The target is a DUF4412 domain-containing protein from Bacteroidota, with the sequence: MKKYFFLFALALPLSLWAQYLLPNEEIIYSFETKAGKKMTLVKDKQDEYIQYRFGSKNHVDMEFPAERTKDSWKKFKYKSYMRGGGKQNAAMELNYLTFTNKGYQYQLYKTYYAEDGSYNTGITVTDSKGKETEIPGIYKTIKGCICNLEESALIEKEDTGL

The starting binder is a 123-residue nanobody (VHH), with the sequence: QLQLVESGGGLVQAGGSLRLSCTASGFTLAMGWFRQGPGKEREFVASIDLFRGKTYYADSVKGRFTISRDNAKNTLYLQMNSLKSEDTAVYYCAASPRAPPLGATKESDFKYWGKGTRVTVSS

Modelled complex:
Amino acid sequence: MKKYFFLFALALPLSLWAQYLLPNEEIIYSFETKAGKKMTLVKDKQDEYIQYRFGSKNHVDMEFPAERTKDSWKKFKYKSYMRGGGKQNAAMELNYLTFTNKGYQYQLYKTYYAEDGSYNTGITVTDSKGKETEIPGIYKTIKGCICNLEESALIEKEDTGL
Amino acid sequence: QLQLVESGGGLVQAGGSLRLSCTASGFTLAMGWFRQGPGKEREFVASIDLFRGKTYYADSVKGRFTISRDNAKNTLYLQMNSLKSEDTAVYYCAASPRAPPLGATKESDFKYWGKGTRVTVSS
Repeated sequence: MKKYFFLFALALPLSLWAQYLLPNEEIIYSFETKAGKKMTLVKDKQDEYIQYRFGSKNHVDMEFPAERTKDSWKKFKYKSYMRGGGKQNAAMELNYLTFTNKGYQYQLYKTYYAEDGSYNTGITVTDSKGKETEIPGIYKTIKGCICNLEESALIEKEDTGL
Repeated sequence: QLQLVESGGGLVQAGGSLRLSCTASGFTLAMGWFRQGPGKEREFVASIDLFRGKTYYADSVKGRFTISRDNAKNTLYLQMNSLKSEDTAVYYCAASPRAPPLGATKESDFKYWGKGTRVTVSS
């Protein structure tokens, strides 16, 4: 059975980076990084898989997990916290999606803090010795929302303790 | 306003152990410890991101100090083992309403500060 990846490319010829979107997929979350790369989190429209993609406009550097199966949902952990503002505490919204690939922990984040008006997105990568590197995203390039994972029964939700 | 109350400081022999505690009166997203030794600038010791559970340590204390949190008691701990005379300082608890992606490790990352607790390590 042939895959029709070029049909997607023909249908969306404009500023589409080297990232692709299959006809059966929808974007959960995407953004461009300050270093000129793009992160795209997609799922099958029937929830048959979820996949993280990262790369430049000419190449996809990483797809995780590699298999497009129902088991892919078990590879991720979602954590969120949302608080409306009050007299003593400023509003905030915290969203984190975490996975481990080849010994590296990847943490996709989207945060809002009303206290200083800051909005941030990006990826933190932690190596096997605990060294962290940040890949900052450009907030205004965001499409979708990690928060849509809150309602999914397929993805593990971590307790915040908050 | 958030209040931070430290305890557990004291006099201890080199090679010994001590546990500091810090109780917070309200919500925080990051907490940490700083210290100021005699004639020195205040320096970072350790911190914890309370949402992600990640911990951060100054190189000088890695492997000897452990930061942890008891959420039920709203209390931060610093377990200090293998103490050296260079660890003599006033230790300050600090708290932040936000948690930066690479951890709260600078004084400017913290909004609230305790009054400090003295640790003296005798030879």

The site lies on target strands bearing the hydrophobic and aromatic residues Tyr81, Met92, Leu94, Tyr96 and Tyr113, together with the charged Lys79, Glu132 and Glu134. Target loops add Glu115, Asp116, Thr160 and Leu162. Numbering is sequential along each chain and follows no antibody scheme. All structures and effects on binding are a prediction model's estimates, presumably reasonable but not measured. Every mutation is made in the working design, the best binder so far, which is initially the starting sequence.

Judged against the working design, mutant 1 (Phe51Ile, Lys54Met, Tyr56Ser) has greatly diminished predicted binding. Ile51 keeps the backbone hydrogen bond to target Lys79 but no longer lies against that residue, Ser80 or Tyr81. Target Glu132 loses both its salt bridge with binder Lys54 and its hydrogen bond with binder Tyr56. Either group of losses could contribute.

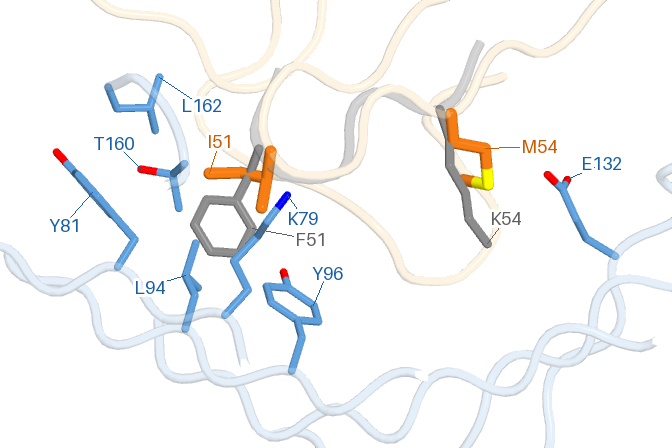
Phe51Ile and Lys54Met near target Tyr81, Leu94, Tyr96 and Glu132, with old side chains gray, new ones orange and target residues blue. The close-ups each come from a single predicted structure, whose polar contacts are dashed; the text counts only contacts that most of the models share.

In mutant 2, Phe51Ile and Lys111Ala leave predicted binding about the same, and neither is kept. Ile51 preserves most of the phenylalanine's hydrophobic contacts, while Ala111 gives up a salt bridge with target Glu115. That bridge appears dispensable, and the tolerance of isoleucine here suggests that positions 54 and 56 account for much of the decline in mutant 1.

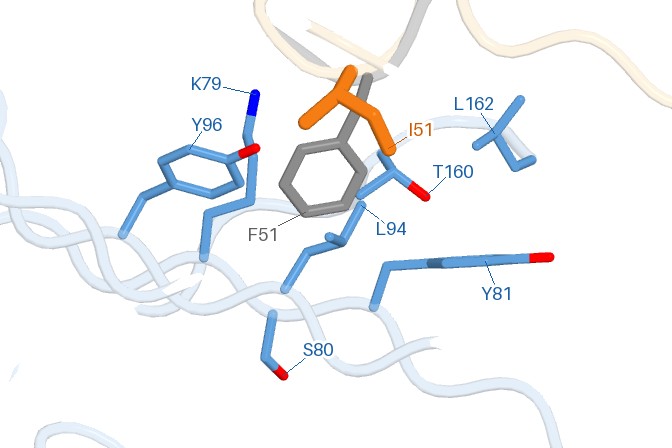
Phe51Ile among target Lys79, Tyr81, Leu94, Tyr96 and Leu162.

With Leu50Ile, Ala99Val and Leu102Val in place, mutant 3 is predicted to outperform the working design, and it takes over that role. Ile50 remains at the fringe of the interface, Val99 retains the backbone hydrogen bond to target Tyr113, and Val102 rests on target Glu132 and Glu134 while releasing Thr133. New hydrogen bonds join binder Lys54, Arg98 and the Pro101 backbone to target Gln105, Ser118 and Thr124, respectively. The β-branched side chains may help by subtly reseating the binder's loops.

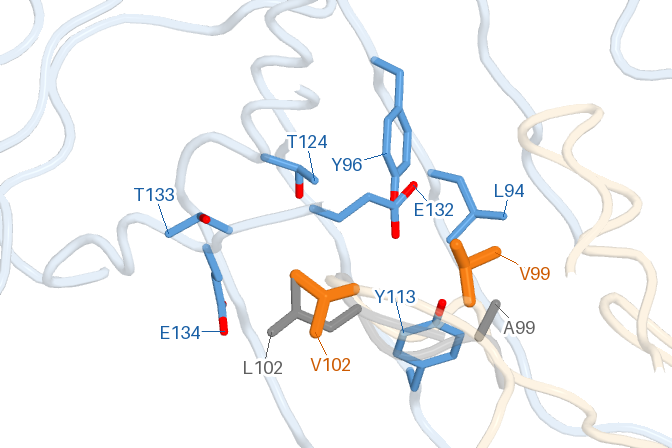
Leu102Val and Ala99Val with target Tyr113, Thr124, Glu132 and Glu134.

Relative to this new working design, Arg52Ile and Arg98Tyr (mutant 4) confer diminished predicted binding. Ile52 still touches target Tyr96 but cannot replace the arginine's hydrogen bond to target Gln107 or its salt bridge with Glu132. Tyr98 stays against target Tyr113, but exchanges a salt bridge with target Asp116 for a hydrogen bond and loses the link to Ser118. Removing positive charge opposite these acidic residues is a likely cause.

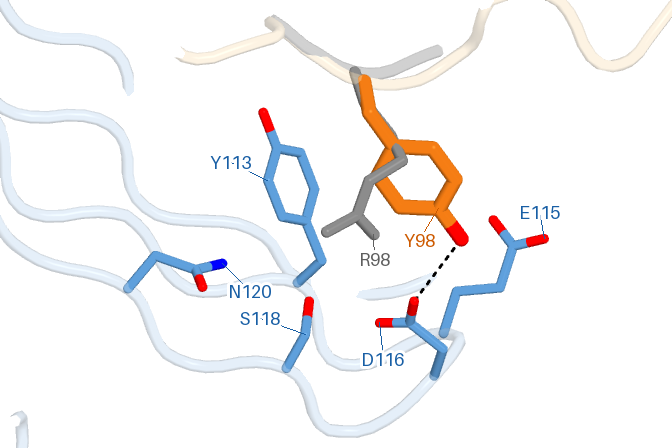
Arg98Tyr beside target Tyr113, Glu115, Asp116 and Ser118.

In mutant 5, the reversions Val99Ala and Val102Leu are expected to make the nanobody bind worse. Leu102 regains target Thr133, but hydrogen bonds from binder Arg98, Pro101 and Gly103 to target Ser118, Thr124 and Glu132 disappear. Because Ile50 is still present, one or both valines evidently contribute to the gain in mutant 3.

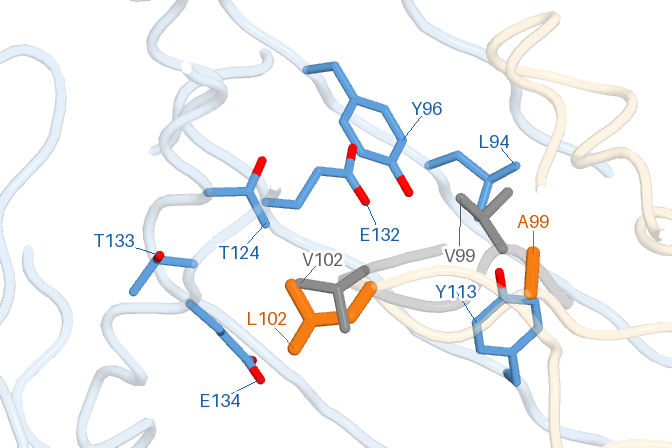
Val102Leu and Val99Ala with target Tyr113, Thr124, Glu132 and Thr133.

Carrying Ile50Ser and Phe51Tyr, mutant 6 underperforms the working design in predicted binding. Ser50 loses a glancing contact with target Leu162, while Tyr51 adds hydrogen bonds to the backbone of target Lys79 and Leu94. Binder Leu29 also separates from target Met92. The new bonds may not repay the cost of stripping water from hydroxyl groups at a largely hydrophobic patch.

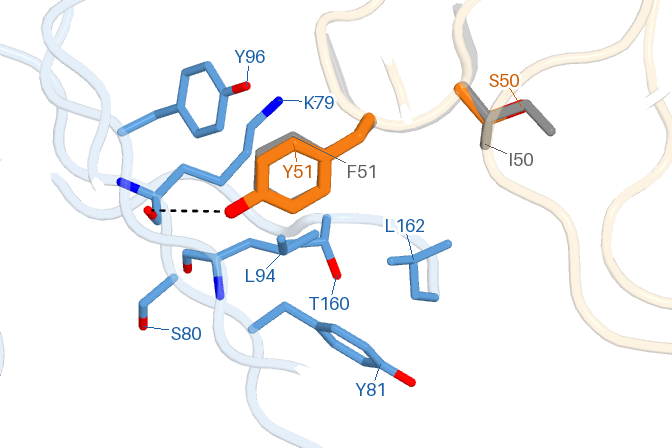
Phe51Tyr and Ile50Ser near target Lys79, Leu94, Thr160 and Leu162.

Compared with the working design, Phe27Ile and Tyr56Phe (mutant 7) confer essentially no change in predicted binding and are not carried forward. Phe27 lies against target Tyr81, Arg83, Met92 and Leu162, whereas Ile27 only grazes target Arg83 and Asn89. Phe56 loses the hydrogen bond to target Glu132 but keeps its ring against that residue. Neither the ring at 27 nor the hydroxyl at 56 seems essential, although the contacts do not explain why the lost packing costs so little.

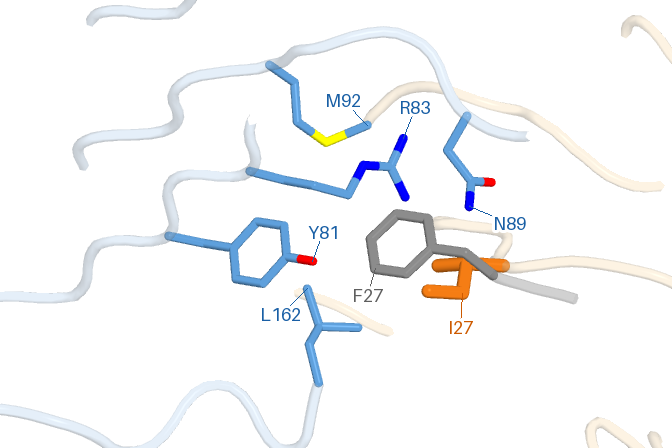
Phe27Ile near target Tyr81, Arg83, Asn89 and Met92.

Gly103Lys and Lys111Tyr make mutant 8 a weaker binder in the model. Lys103 preserves the backbone hydrogen bond to target Glu132 without gaining a salt bridge, and Tyr111 loses the bridge to target Glu115. Since mutant 2 tolerates that loss, the penalty may come from replacing a flexible glycine or from accommodating the tyrosine ring.

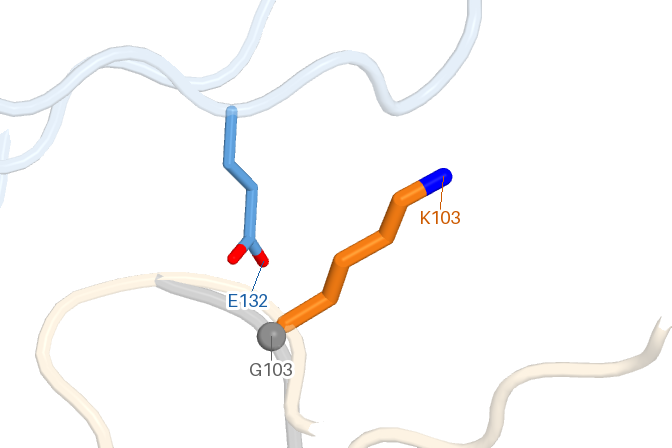
Gly103Lys beside target Glu132.

With Thr28Ser, Phe51Leu and Lys54Tyr in place, mutant 9 is predicted to fall short of the working design. Ser28 gives up only a marginal contact with target Leu162, and Leu51 remains on the hydrophobic patch. Binder Lys54 bonds to target Gln105, Thr126 and Glu132, whereas Tyr54 bonds to target Gln105 and Gln107. Binder Arg52 also loses its salt bridge with target Glu132, so poorer charge pairing is a plausible explanation.

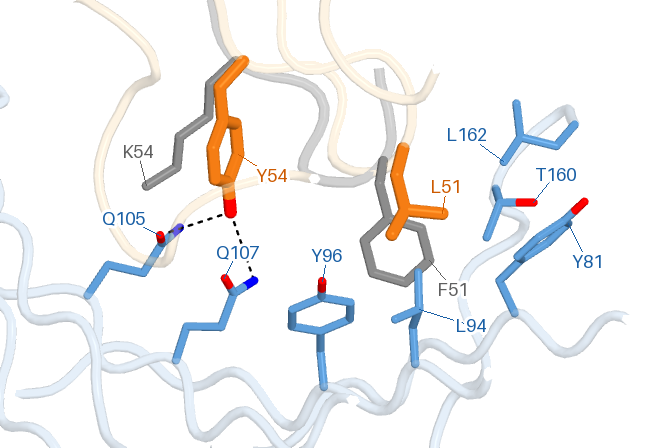
Phe51Leu and Lys54Tyr with target Leu94, Tyr96, Gln105 and Gln107.

Judged against the working design, Phe51Leu and Pro101Lys (mutant 10) reduce computed binding. Leu51 no longer reaches target Ser80 or Leu162. Pro101 sits against target Tyr109 and Glu134 and hydrogen-bonds through its backbone to target Thr124, but Lys101 finds no lasting partner. Proline may hold this loop in a suitable shape, though its effect cannot be separated from that of Leu51.

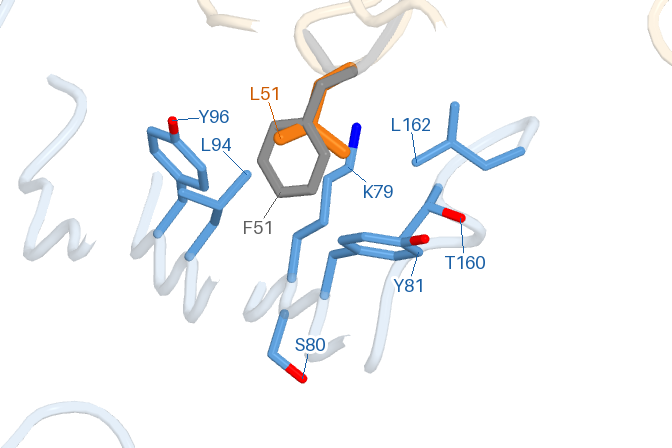
Phe51Leu among target Ser80, Leu94, Tyr96 and Leu162.

In mutant 11, Phe27Tyr and Phe51Tyr are predicted to make the nanobody bind far worse. The model cannot place it reliably on the target, so no new contacts can be read. Both phenylalanines occupy largely hydrophobic surface around target Leu162, and added hydroxyl groups may be unfavorable there, consistent with mutant 6.

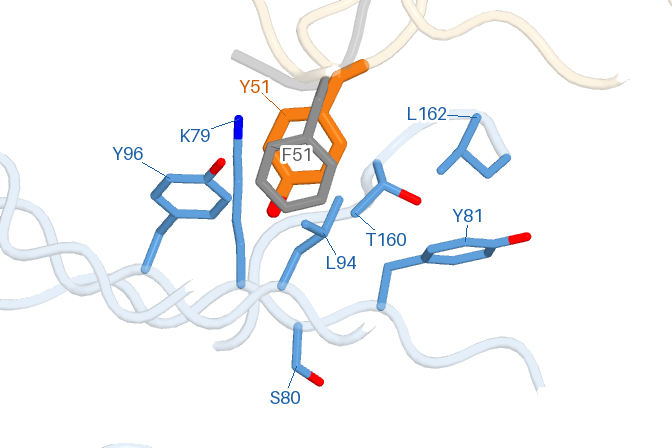
Phe51Tyr with target Lys79, Tyr81, Leu94 and Tyr96.

With Phe51Glu, Lys54His and Pro97Ile, mutant 12 falls far below the working design in predicted binding. Its placement is also uncertain, leaving only chemical inference. Glu51 would bring a charge against target Leu94 and Tyr96, and the mostly neutral His54 would be a poor substitute for lysine opposite target Glu132. Binder Pro97 makes little contact, but its replacement could alter the loop's shape.

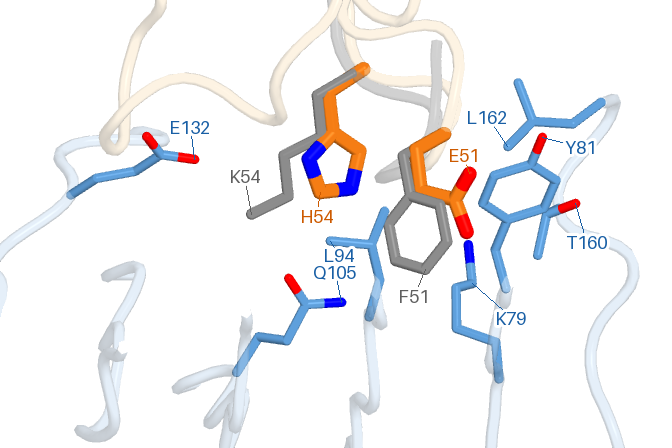
Phe51Glu and Lys54His, laid onto the working design's pose, near target Lys79, Leu94, Gln105 and Glu132.

Against the working design, Arg98Leu and Val99Tyr (mutant 13) confer sharply diminished predicted binding. Leu98 puts a nonpolar side chain against target Glu115 and Asp116, without the arginine's salt bridge or its hydrogen bond to target Ser118. Tyr99 loses the backbone hydrogen bond to target Tyr113 that both alanine and valine support, suggesting that this position has room only for a small residue.

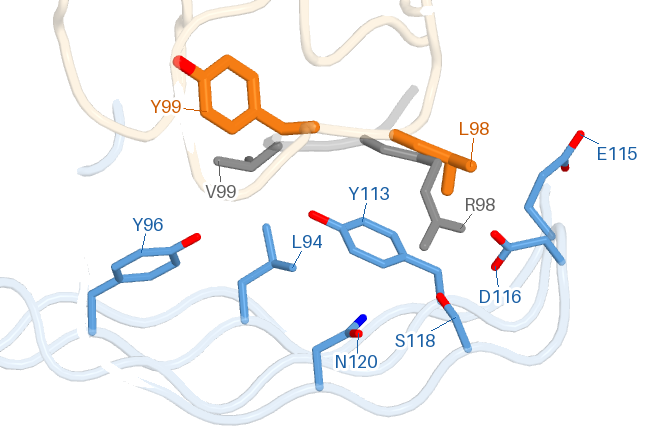
Arg98Leu and Val99Tyr near target Tyr113, Glu115, Asp116 and Ser118.

In mutant 14, Phe27Leu, Tyr56Leu and Val102Tyr make the nanobody bind much worse in the model. Leu27 trades contacts with target Arg83 and Leu162 for a backbone hydrogen bond to Asn89, and Tyr102 covers the same target residues as the original leucine. Leu56 disengages from target Glu132, and binder Lys54 loses its hydrogen bonds to target Gln105 and Thr126. As in mutant 1, disruption around positions 54 and 56 may be responsible, although bulk at 102 could also contribute.

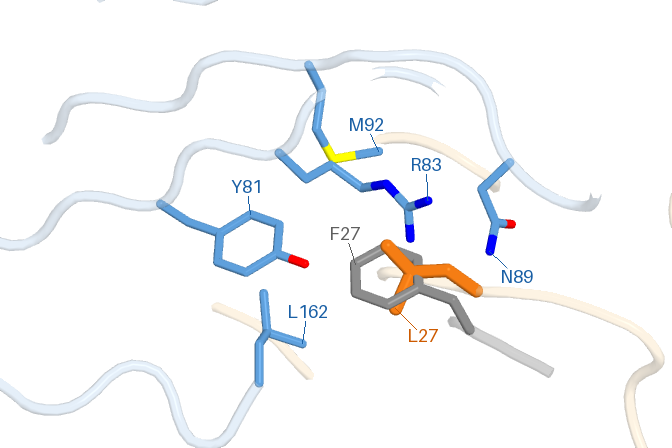
Phe27Leu near target Tyr81, Arg83, Asn89 and Met92.

With Phe51Met and Gly53Asp in place, mutant 15 is predicted to outperform the working design, and both mutations are kept. The flexible Met51 retains the backbone hydrogen bond to target Lys79 and gains target Tyr81, leaving target Leu162 to binder Ile50. Where glycine makes no lasting contact, Asp53 forms a salt bridge with target Lys79, despite the like charge of target Glu158 nearby. Binder Arg98 gains a bridge to target Glu115, while binder Arg52 loses its bonds to target Gln107 and Glu132. The benefit may arise from the new charge pairs, the repacking or both.

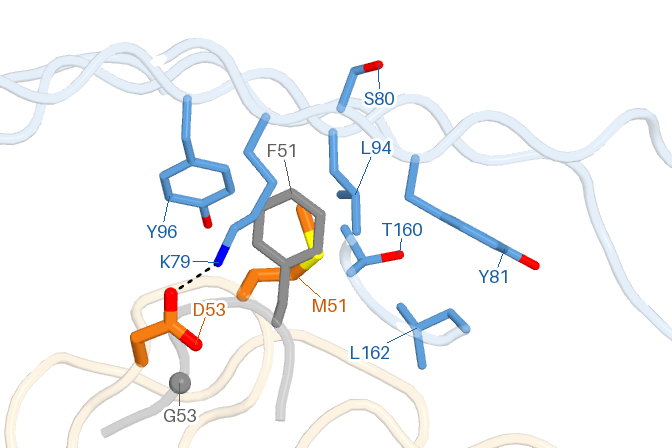
Phe51Met and Gly53Asp with target Lys79, Tyr81, Leu94 and Tyr96.

Mutant 15 is the best design overall and is predicted to bind far better than the starting nanobody. It carries Leu50Ile, Phe51Met, Gly53Asp, Ala99Val and Leu102Val, giving the sequence: QLQLVESGGGLVQAGGSLRLSCTASGFTLAMGWFRQGPGKEREFVASIDIMRDKTYYADSVKGRFTISRDNAKNTLYLQMNSLKSEDTAVYYCAASPRVPPVGATKESDFKYWGKGTRVTVSS

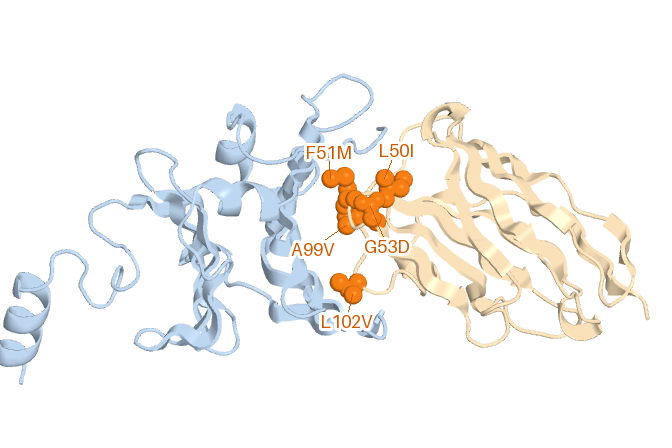
The final complex, with the target pale blue, the binder pale orange and side chains that differ from the start as orange spheres.

The predictions favor a hydrophobic side chain at binder position 51, seated on target Tyr81, Leu94 and Tyr96. Methionine, accompanied by Asp53 opposite target Lys79, fares best, and phenylalanine and isoleucine also appear acceptable. Around this center, they favor Lys54 near target Gln105 and Thr126, an aromatic ring at 56 against target Glu132, and Arg98 facing target Glu115, Asp116 and Ser118. The binder's long loop does best with compact valines at 99 and 102 and with Pro101 and Gly103 retained, whereas its Phe27 and Lys111 tolerate some substitutions. Although the mutations are assessed only in combination, the predictions argue against hydroxyl groups or charge on the hydrophobic patch, loss of positive charge at 54 or 98, loss of the ring at 56, and bulky residues at 99 or 102.